Biochemist: The target is a DUF2945 domain-containing protein from Alphaproteobacteria, and the binder is an antibody Fv. Residues are numbered sequentially along each chain shown, with H: and L: marking the binder's heavy and light chains.
Target sequence: MAGHKYTVGETVQYTAGAYSRTRTSGSFQVVKLLPSEGDENLYRIKSEGEPYERVAKESQLDRPQ
Starting design, heavy then light chain: VH: QVQLQQSGAELSKPGASVKMSCKASGYSFTLYYIHWIKQRPGQGLEWIGYIRTSDGNTEYNQNFKDKATLTADKSSSTAYMELSSLTSEDSAVYYCARQRVGFDYWGQGTTLTVSS VL: DIQLTQSPSSLAVSAGDNVTMSCKSSQSVYNEDIEENMLAWYQQKPGQSPKLLIYWASDRDSGVPDRFTGSGSGTDFTLTISRVQVEDLAIYYCHQGGPPLTFGGGTKLEIK
How does it sit?

Structural biologist: Every structure and binding outcome we discuss comes from computation, not from measurement. In the starting model, the heavy chain covers the target's Lys46 to Glu53. H:Leu31 makes a backbone hydrogen bond to Lys46, H:Tyr32 reaches Lys46 and Glu53, and H:Tyr33 lies over Gly49, Glu50 and Pro51. H:Arg100 forms a salt bridge with the target's Glu53. On the light chain, L:Glu32 pairs with the target's Arg21, L:Asp33 with its Arg54, L:Tyr55 contacts Arg44, and L:Trp56 rests against Val55.

Biochemist: The first candidate carries H:Arg52 to Tyr, in CDR-H2. Does it show enhanced affinity over the template, our running best?

Structural biologist: No, predicted affinity is greatly diminished, so the template stays. H:Arg52 lies against the target's Gly49. The model places Tyr52 without confidence, so its contacts can't explain the drop. One plausible factor is the loss of a positive charge close to the target's acidic Glu48.

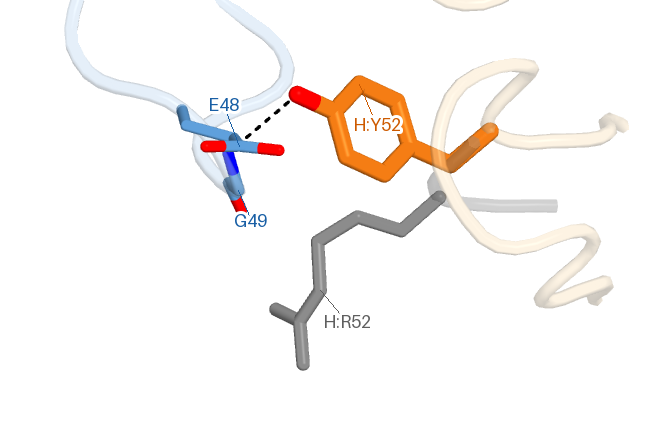
Close-up of H:Arg52 to Tyr, old side chain gray and new one orange, with the target's Glu48 and Gly49 in blue. Dashes in these pictures mark polar contacts in a single prediction; the text goes by what most predictions agree on, which may be fewer bonds.

Biochemist: Next is L:Pro99 to Ile, in CDR-L3. Does this candidate gain or lose affinity for the target?

Structural biologist: Neither; predicted affinity is conserved, and the template is unchanged. Neither Pro99 nor Ile99 holds a steady contact with the target. Swapping one nonpolar residue for another away from the contact surface probably leaves little to gain or lose.

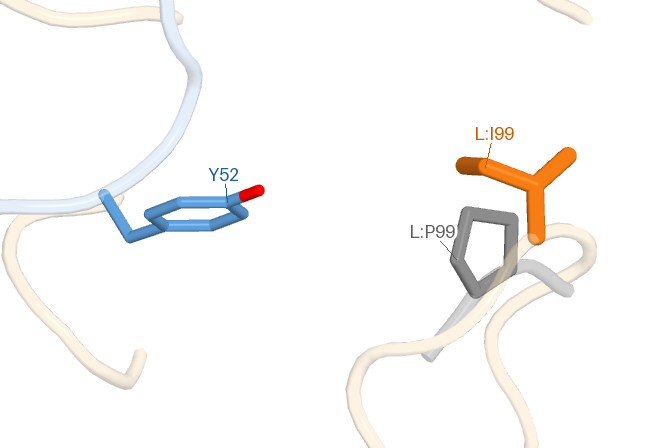
Close-up of L:Pro99 to Ile, with the target's Tyr52 drawn.

Biochemist: Now a pair: H:Arg52 to Lys with H:Val101 to Leu, the latter in CDR-H3. Is binding preserved, improved or reduced?

Structural biologist: Reduced, by prediction, and the template stays. Lys52 keeps the positive charge but only grazes the target's Glu48 and Gly49, where Arg52 had packed against Gly49. Leu101 keeps Val101's contact with Glu53 and adds one with Arg44. The weaker contact at 52 may matter, but the two mutations came together, so neither can be blamed alone.

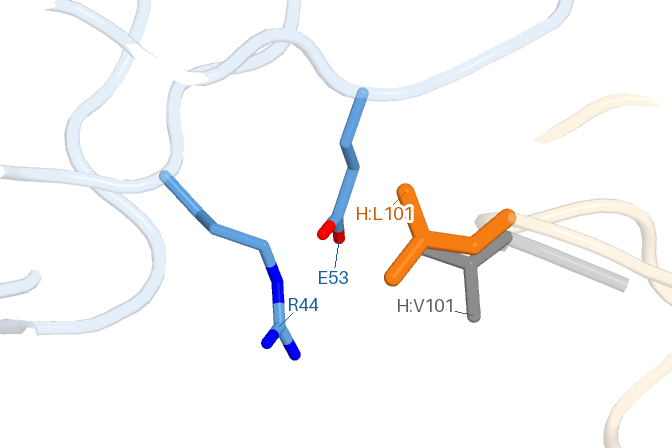
Close-up of H:Val101 to Leu, with the target's Arg44 and Glu53 drawn.

Biochemist: If we introduce L:Glu36 to Gln, in CDR-L1, should we expect the binder to improve?

Structural biologist: Yes, improvement is predicted, and this candidate becomes the template. Glu36 has no steady contact with the target, and Gln36 makes only a marginal one with Val55. That is too little to explain the gain. Removing a negative charge while keeping a polar side chain of similar size may suit this edge better.

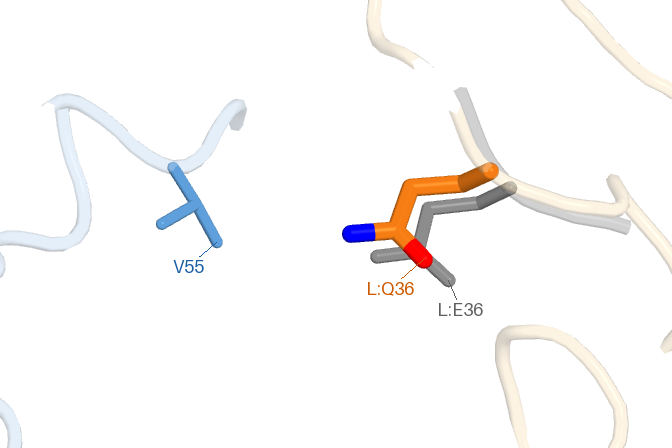
Close-up of L:Glu36 to Gln, with the target's Val55 drawn.

Biochemist: With Gln36 in place, take H:Arg100 to Met, in CDR-H3. Would this candidate bind less well than the template?

Structural biologist: No, about as well, according to the model, so the template stays. Arg100 has a salt bridge with the target's Glu53 but also sits near the like-charged Arg44. Met100 gives up both the attraction and the repulsion, which may roughly cancel. It keeps the backbone-to-backbone hydrogen bond with Glu53 and still packs there. Elsewhere, L:Tyr55 loses its hydrogen bond to Arg44.

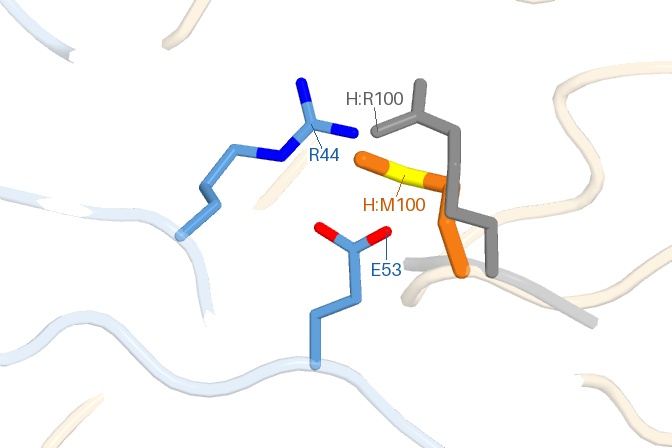
Close-up of H:Arg100 to Met, with the target's Arg44 and Glu53 drawn.

Biochemist: Consider H:Tyr32 to Thr, in CDR-H1. Would you expect it to help this binder engage the target?

Structural biologist: No, it should hinder engagement badly, and the template is kept. Tyr32 packs on the target's Lys46 and Glu53 and hydrogen-bonds to Glu53. The model offers no reliable placement for Thr32, so its new contacts can't be read. The likely problem is size: threonine is too small to replace the aromatic ring's contacts.

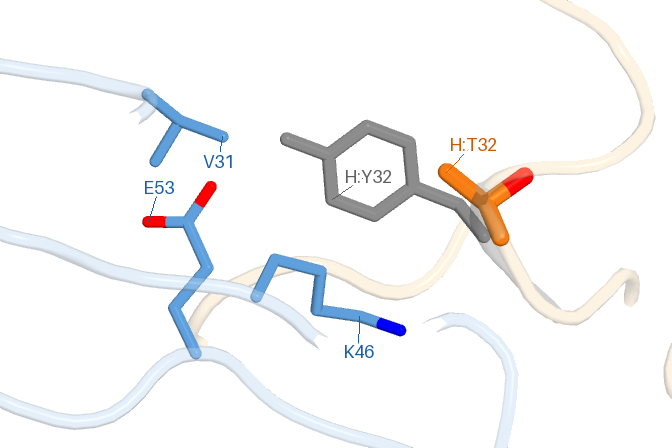
Close-up of H:Tyr32 to Thr, the variant laid onto the earlier design's pose, with the target's Val31, Lys46 and Glu53 drawn.

Biochemist: Back to CDR-H3 with H:Arg100 to Ile. Does this candidate show enhanced affinity over the template?

Structural biologist: No, predicted affinity is comparable, and the template stands. As with methionine, Ile100 loses the salt bridge to the target's Glu53 and the closeness to Arg44, while keeping the backbone hydrogen bond and packing at Glu53. The same trade between lost attraction and relieved repulsion would fit both results.

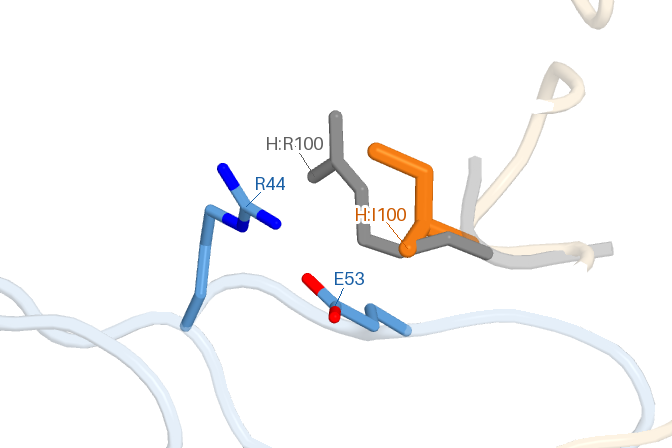
Close-up of H:Arg100 to Ile, with the target's Arg44 and Glu53 drawn.

Biochemist: The next candidate combines H:Tyr33 to Trp, in CDR-H1, with H:Arg100 to Met. Does it gain or lose affinity?

Structural biologist: It gains predicted affinity and becomes the template. Tyr33's side chain hydrogen-bonds to the backbone of the target's Gly49; Trp33's bonds to the backbone of Glu48 instead. Both pack on Gly49, Glu50 and Pro51. Met100 keeps its contacts with Glu53 and now packs on Arg44 too. Since Met100 alone was neutral, the gain points to Trp33, perhaps through its larger aromatic surface, or to the two acting together.

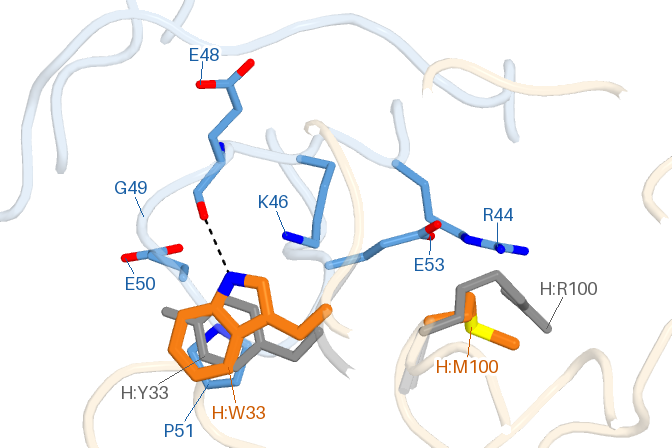
Close-up of H:Tyr33 to Trp and H:Arg100 to Met, with the target's Arg44, Lys46, Glu48, Gly49, Glu50, Pro51 and Glu53 drawn.

Biochemist: On that template, pair H:Arg52 to Asn with H:Val101 to Ile. Is binding preserved, improved or reduced?

Structural biologist: Reduced, the model predicts, so the template remains. Both Arg52 and Asn52 make only light contact with the target's Glu48 and Gly49. Ile101 packs more firmly on Glu53 than Val101 did, yet the candidate still falls. Losing the positive charge near Glu48 could contribute, but the pair doesn't separate the two effects.

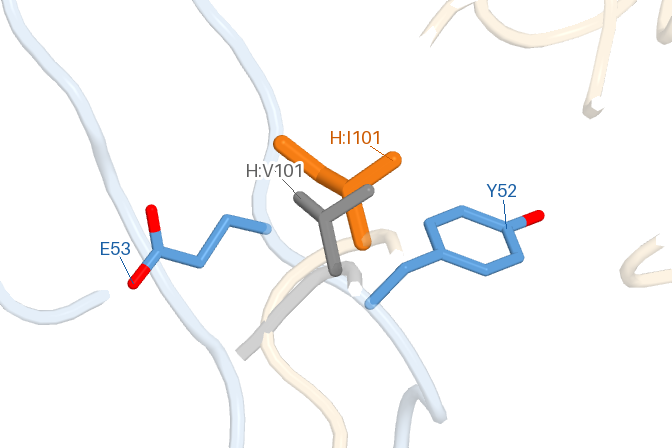
Close-up of H:Val101 to Ile, with the target's Tyr52 and Glu53 drawn.

Biochemist: If we introduce L:Tyr55 to Gln, in the light-chain framework, should we expect improvement?

Structural biologist: No, expect a decline in predicted binding; the template stays. Tyr55 and Gln55 both touch the target's Arg44 only lightly in these two models, so the direct contact says little. Nearby, H:Met100 loses its packing on Arg44 and L:Trp56 its packing on Val55. An aromatic ring may support this edge better than a smaller polar chain.

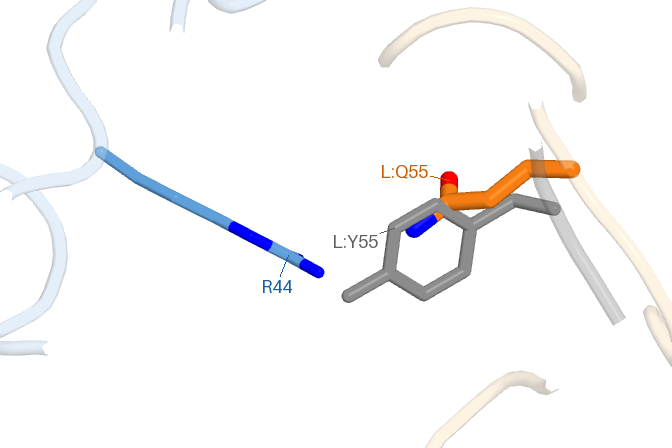
Close-up of L:Tyr55 to Gln, with the target's Arg44 drawn.

Biochemist: What about H:Leu31 to Lys, in CDR-H1? Would this candidate bind less well than the template?

Structural biologist: Yes, far less well by prediction, so the template holds. Residue 31 keeps its backbone hydrogen bond to the target's Lys46, but the side chain's packing moves from Lys46 to Glu48. H:Thr30 also loses its hydrogen bond to Glu48. A likely reason is that a second positive charge is unwelcome beside Lys46, where leucine is neutral and greasy.

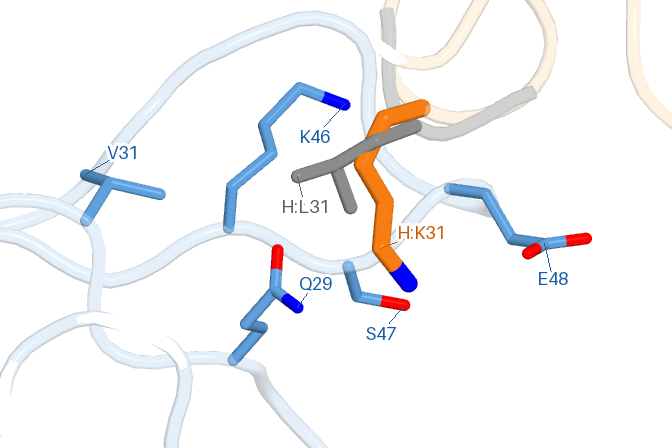
Close-up of H:Leu31 to Lys, with the target's Gln29, Val31, Lys46, Ser47 and Glu48 drawn.

Biochemist: Turn to CDR-L3 and L:Gly98 to Leu. Would you expect it to help the binder engage the target?

Structural biologist: Yes, it should help, on the model's evidence, and it becomes the template. Neither Gly98 nor Leu98 has a steady contact with the target. Elsewhere, L:Tyr55 gains packing on Arg44 while H:Met100 loses its own there. Those shifts don't clearly account for the gain; leucine may act indirectly, by making the loop less flexible than glycine does.

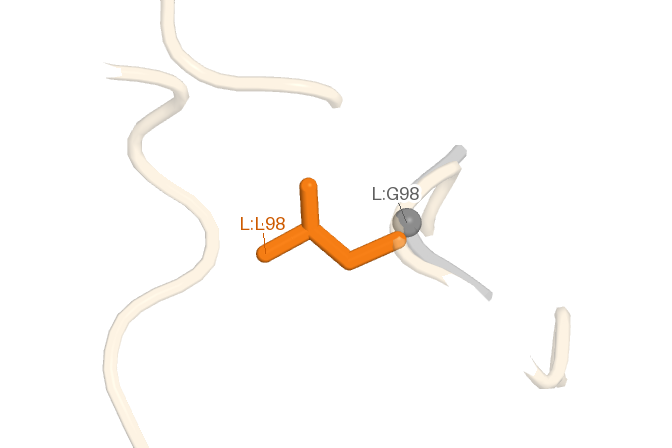
Close-up of L:Gly98 to Leu, with no target residue close enough to be drawn.

Biochemist: Now H:Trp33 to Tyr, which restores the starting residue while Met100 stays. Does it show enhanced affinity?

Structural biologist: No, predicted affinity is diminished, and the template keeps Trp33. Tyr33 again hydrogen-bonds to the backbone of the target's Gly49 rather than Glu48, and still packs on Gly49, Glu50 and Pro51. H:Arg52 even regains packing on Gly49. This single mutation isolates the position: tryptophan is favored over tyrosine here, plausibly for its larger ring system.

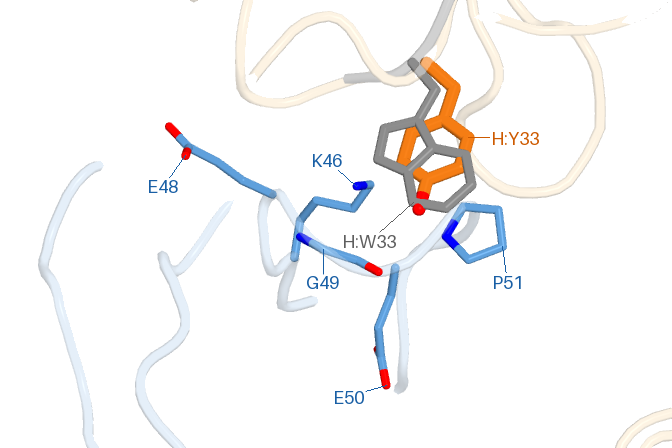
Close-up of H:Trp33 to Tyr, with the target's Lys46, Glu48, Gly49, Glu50 and Pro51 drawn.

Biochemist: Does H:Gln99 to Phe, in CDR-H3, gain or lose affinity?

Structural biologist: It loses predicted affinity, and the template is unchanged. Gln99 packs on the target's Pro51, whereas Phe99 packs on Tyr52 instead. H:Val101 gains packing on Glu53, but L:Tyr55 loses its packing on Arg44. The bulkier phenylalanine probably disturbs a fit that glutamine satisfies.

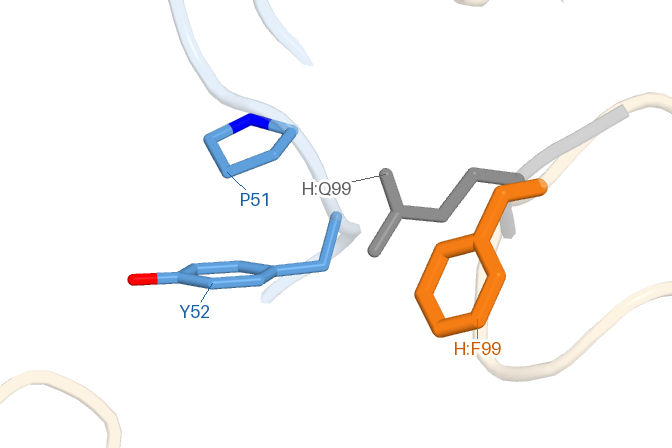
Close-up of H:Gln99 to Phe, with the target's Pro51 and Tyr52 drawn.

Biochemist: Following L:Tyr30 to Phe, in CDR-L1, is binding preserved, improved or reduced?

Structural biologist: Preserved, as far as the prediction shows, with the template retained. Neither residue has a steady contact with the target. The mutation removes only a hydroxyl and keeps the ring, so a small effect is unsurprising.

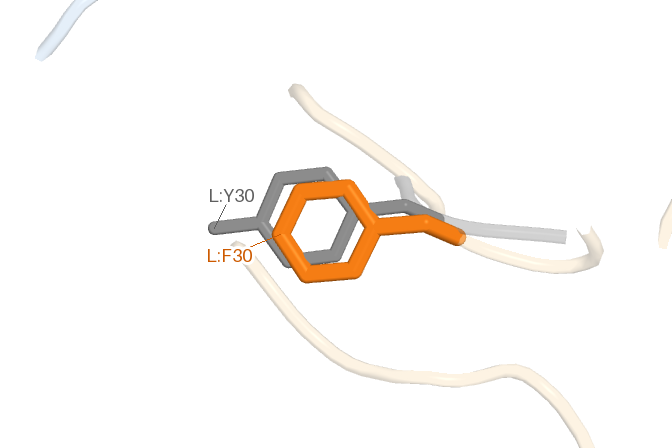
Close-up of L:Tyr30 to Phe, with no target residue close enough to be drawn.

Biochemist: And if we introduce L:Asn37 to Glu, also in CDR-L1, should the binder improve?

Structural biologist: No, expect no meaningful change in predicted binding; the template stays. Asn37 makes no steady contact with the target and neither does Glu37. The added negative charge apparently lies too far from the interface to matter.

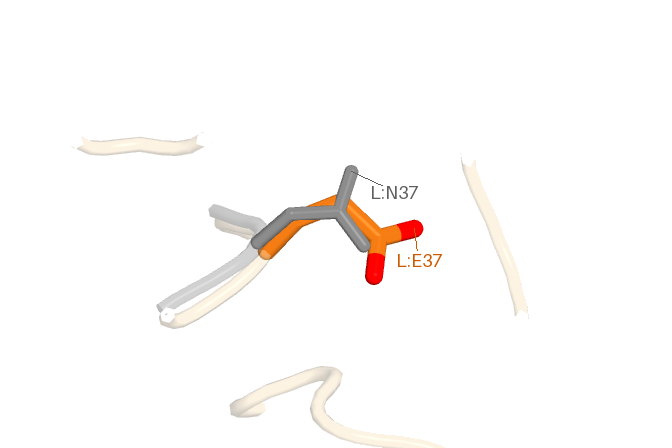
Close-up of L:Asn37 to Glu, with no target residue close enough to be drawn.

Biochemist: Another pair: H:Tyr32 to Phe with L:Tyr55 to Thr. Would this candidate bind less well than the template?

Structural biologist: Yes, much less well in the model, so the template stands. Phe32 still packs on the target's Lys46 and Glu53, and adds Val31, but loses the hydrogen bond to Glu53. Thr55 loses both the packing and the hydrogen bond that Tyr55 makes with Arg44. Each loss could hurt, and the pair can't apportion them.

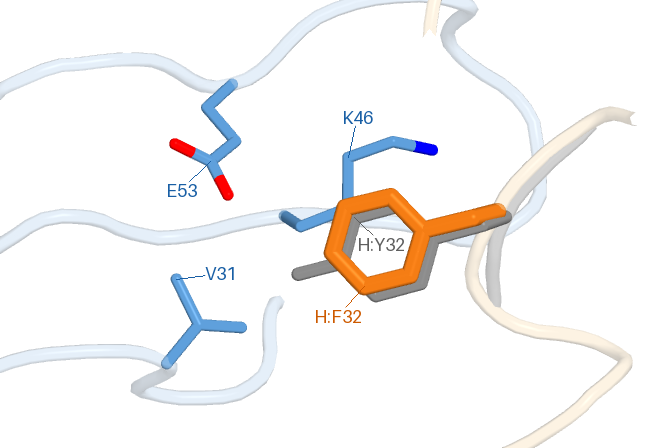
Close-up of H:Tyr32 to Phe, with the target's Val31, Lys46 and Glu53 drawn.

Biochemist: Finally, H:Thr30 to Lys with L:Tyr55 to Glu. Would you expect this to help engagement?

Structural biologist: No, it should hinder engagement strongly, by prediction, and the template is retained. Thr30's hydrogen bond to the target's Glu48 gives way to a slight touch from Lys30. Glu55 forms a salt bridge with Arg44, but Tyr55's packing and hydrogen bond are gone. Charge pairing apparently doesn't make up for what is lost across the two sites, whose shares remain unknown.

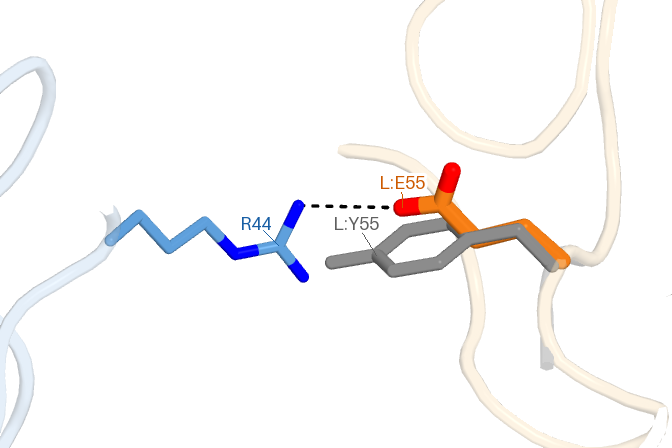
Close-up of L:Tyr55 to Glu, with the target's Arg44 drawn.

Biochemist: So which design finishes best?

Structural biologist: The candidate that introduced L:Gly98 to Leu. It carries H:Tyr33 to Trp, H:Arg100 to Met, L:Glu36 to Gln and L:Gly98 to Leu, and its predicted binding is far better than the starting design's.
Final design, heavy then light chain: VH: QVQLQQSGAELSKPGASVKMSCKASGYSFTLYWIHWIKQRPGQGLEWIGYIRTSDGNTEYNQNFKDKATLTADKSSSTAYMELSSLTSEDSAVYYCARQMVGFDYWGQGTTLTVSS VL: DIQLTQSPSSLAVSAGDNVTMSCKSSQSVYNEDIEQNMLAWYQQKPGQSPKLLIYWASDRDSGVPDRFTGSGSGTDFTLTISRVQVEDLAIYYCHQGLPPLTFGGGTKLEIK

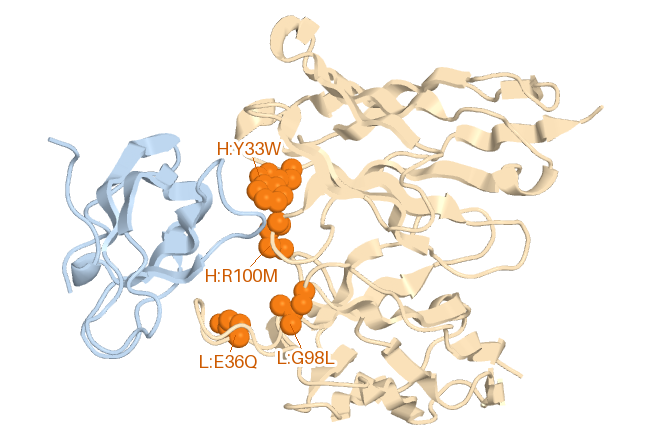
The whole final complex, target pale blue and binder pale orange, with the side chains that differ from the start as orange spheres.

Biochemist: What does this target want from a binder?

Structural biologist: The predictions favor an aromatic, mostly uncharged heavy-chain surface over Lys46 to Glu53. Position H:33 wants tryptophan over Gly49, Glu50 and Pro51. H:32 wants a large side chain, and tyrosine, which also hydrogen-bonds to Glu53, is the best seen; threonine is very poor, while phenylalanine was tried only in a pair. H:31 should stay leucine, without a positive charge beside Lys46. H:99 favors glutamine over phenylalanine. H:100 tolerates arginine, methionine or isoleucine, so its salt bridge to Glu53 seems dispensable.

Keep arginine at H:52: tyrosine alone is much worse, though the lysine and asparagine results are clouded by changes at H:101. On the light chain, keep tyrosine at L:55 beside Arg44; glutamine alone is worse, and threonine and glutamate appear only in losing pairs. L:Glu32 and L:Asp33 keep their salt bridges to Arg21 and Arg54 in the final model, but neither was tested by mutation.

Away from direct contact, L:36 favors glutamine over glutamate and L:98 leucine over glycine, for reasons the contacts don't settle. The changes tried at L:30, L:37 and L:99 made little difference. Above all, a new contact or salt bridge is no guarantee of a better predicted binder if it costs a contact that already fits.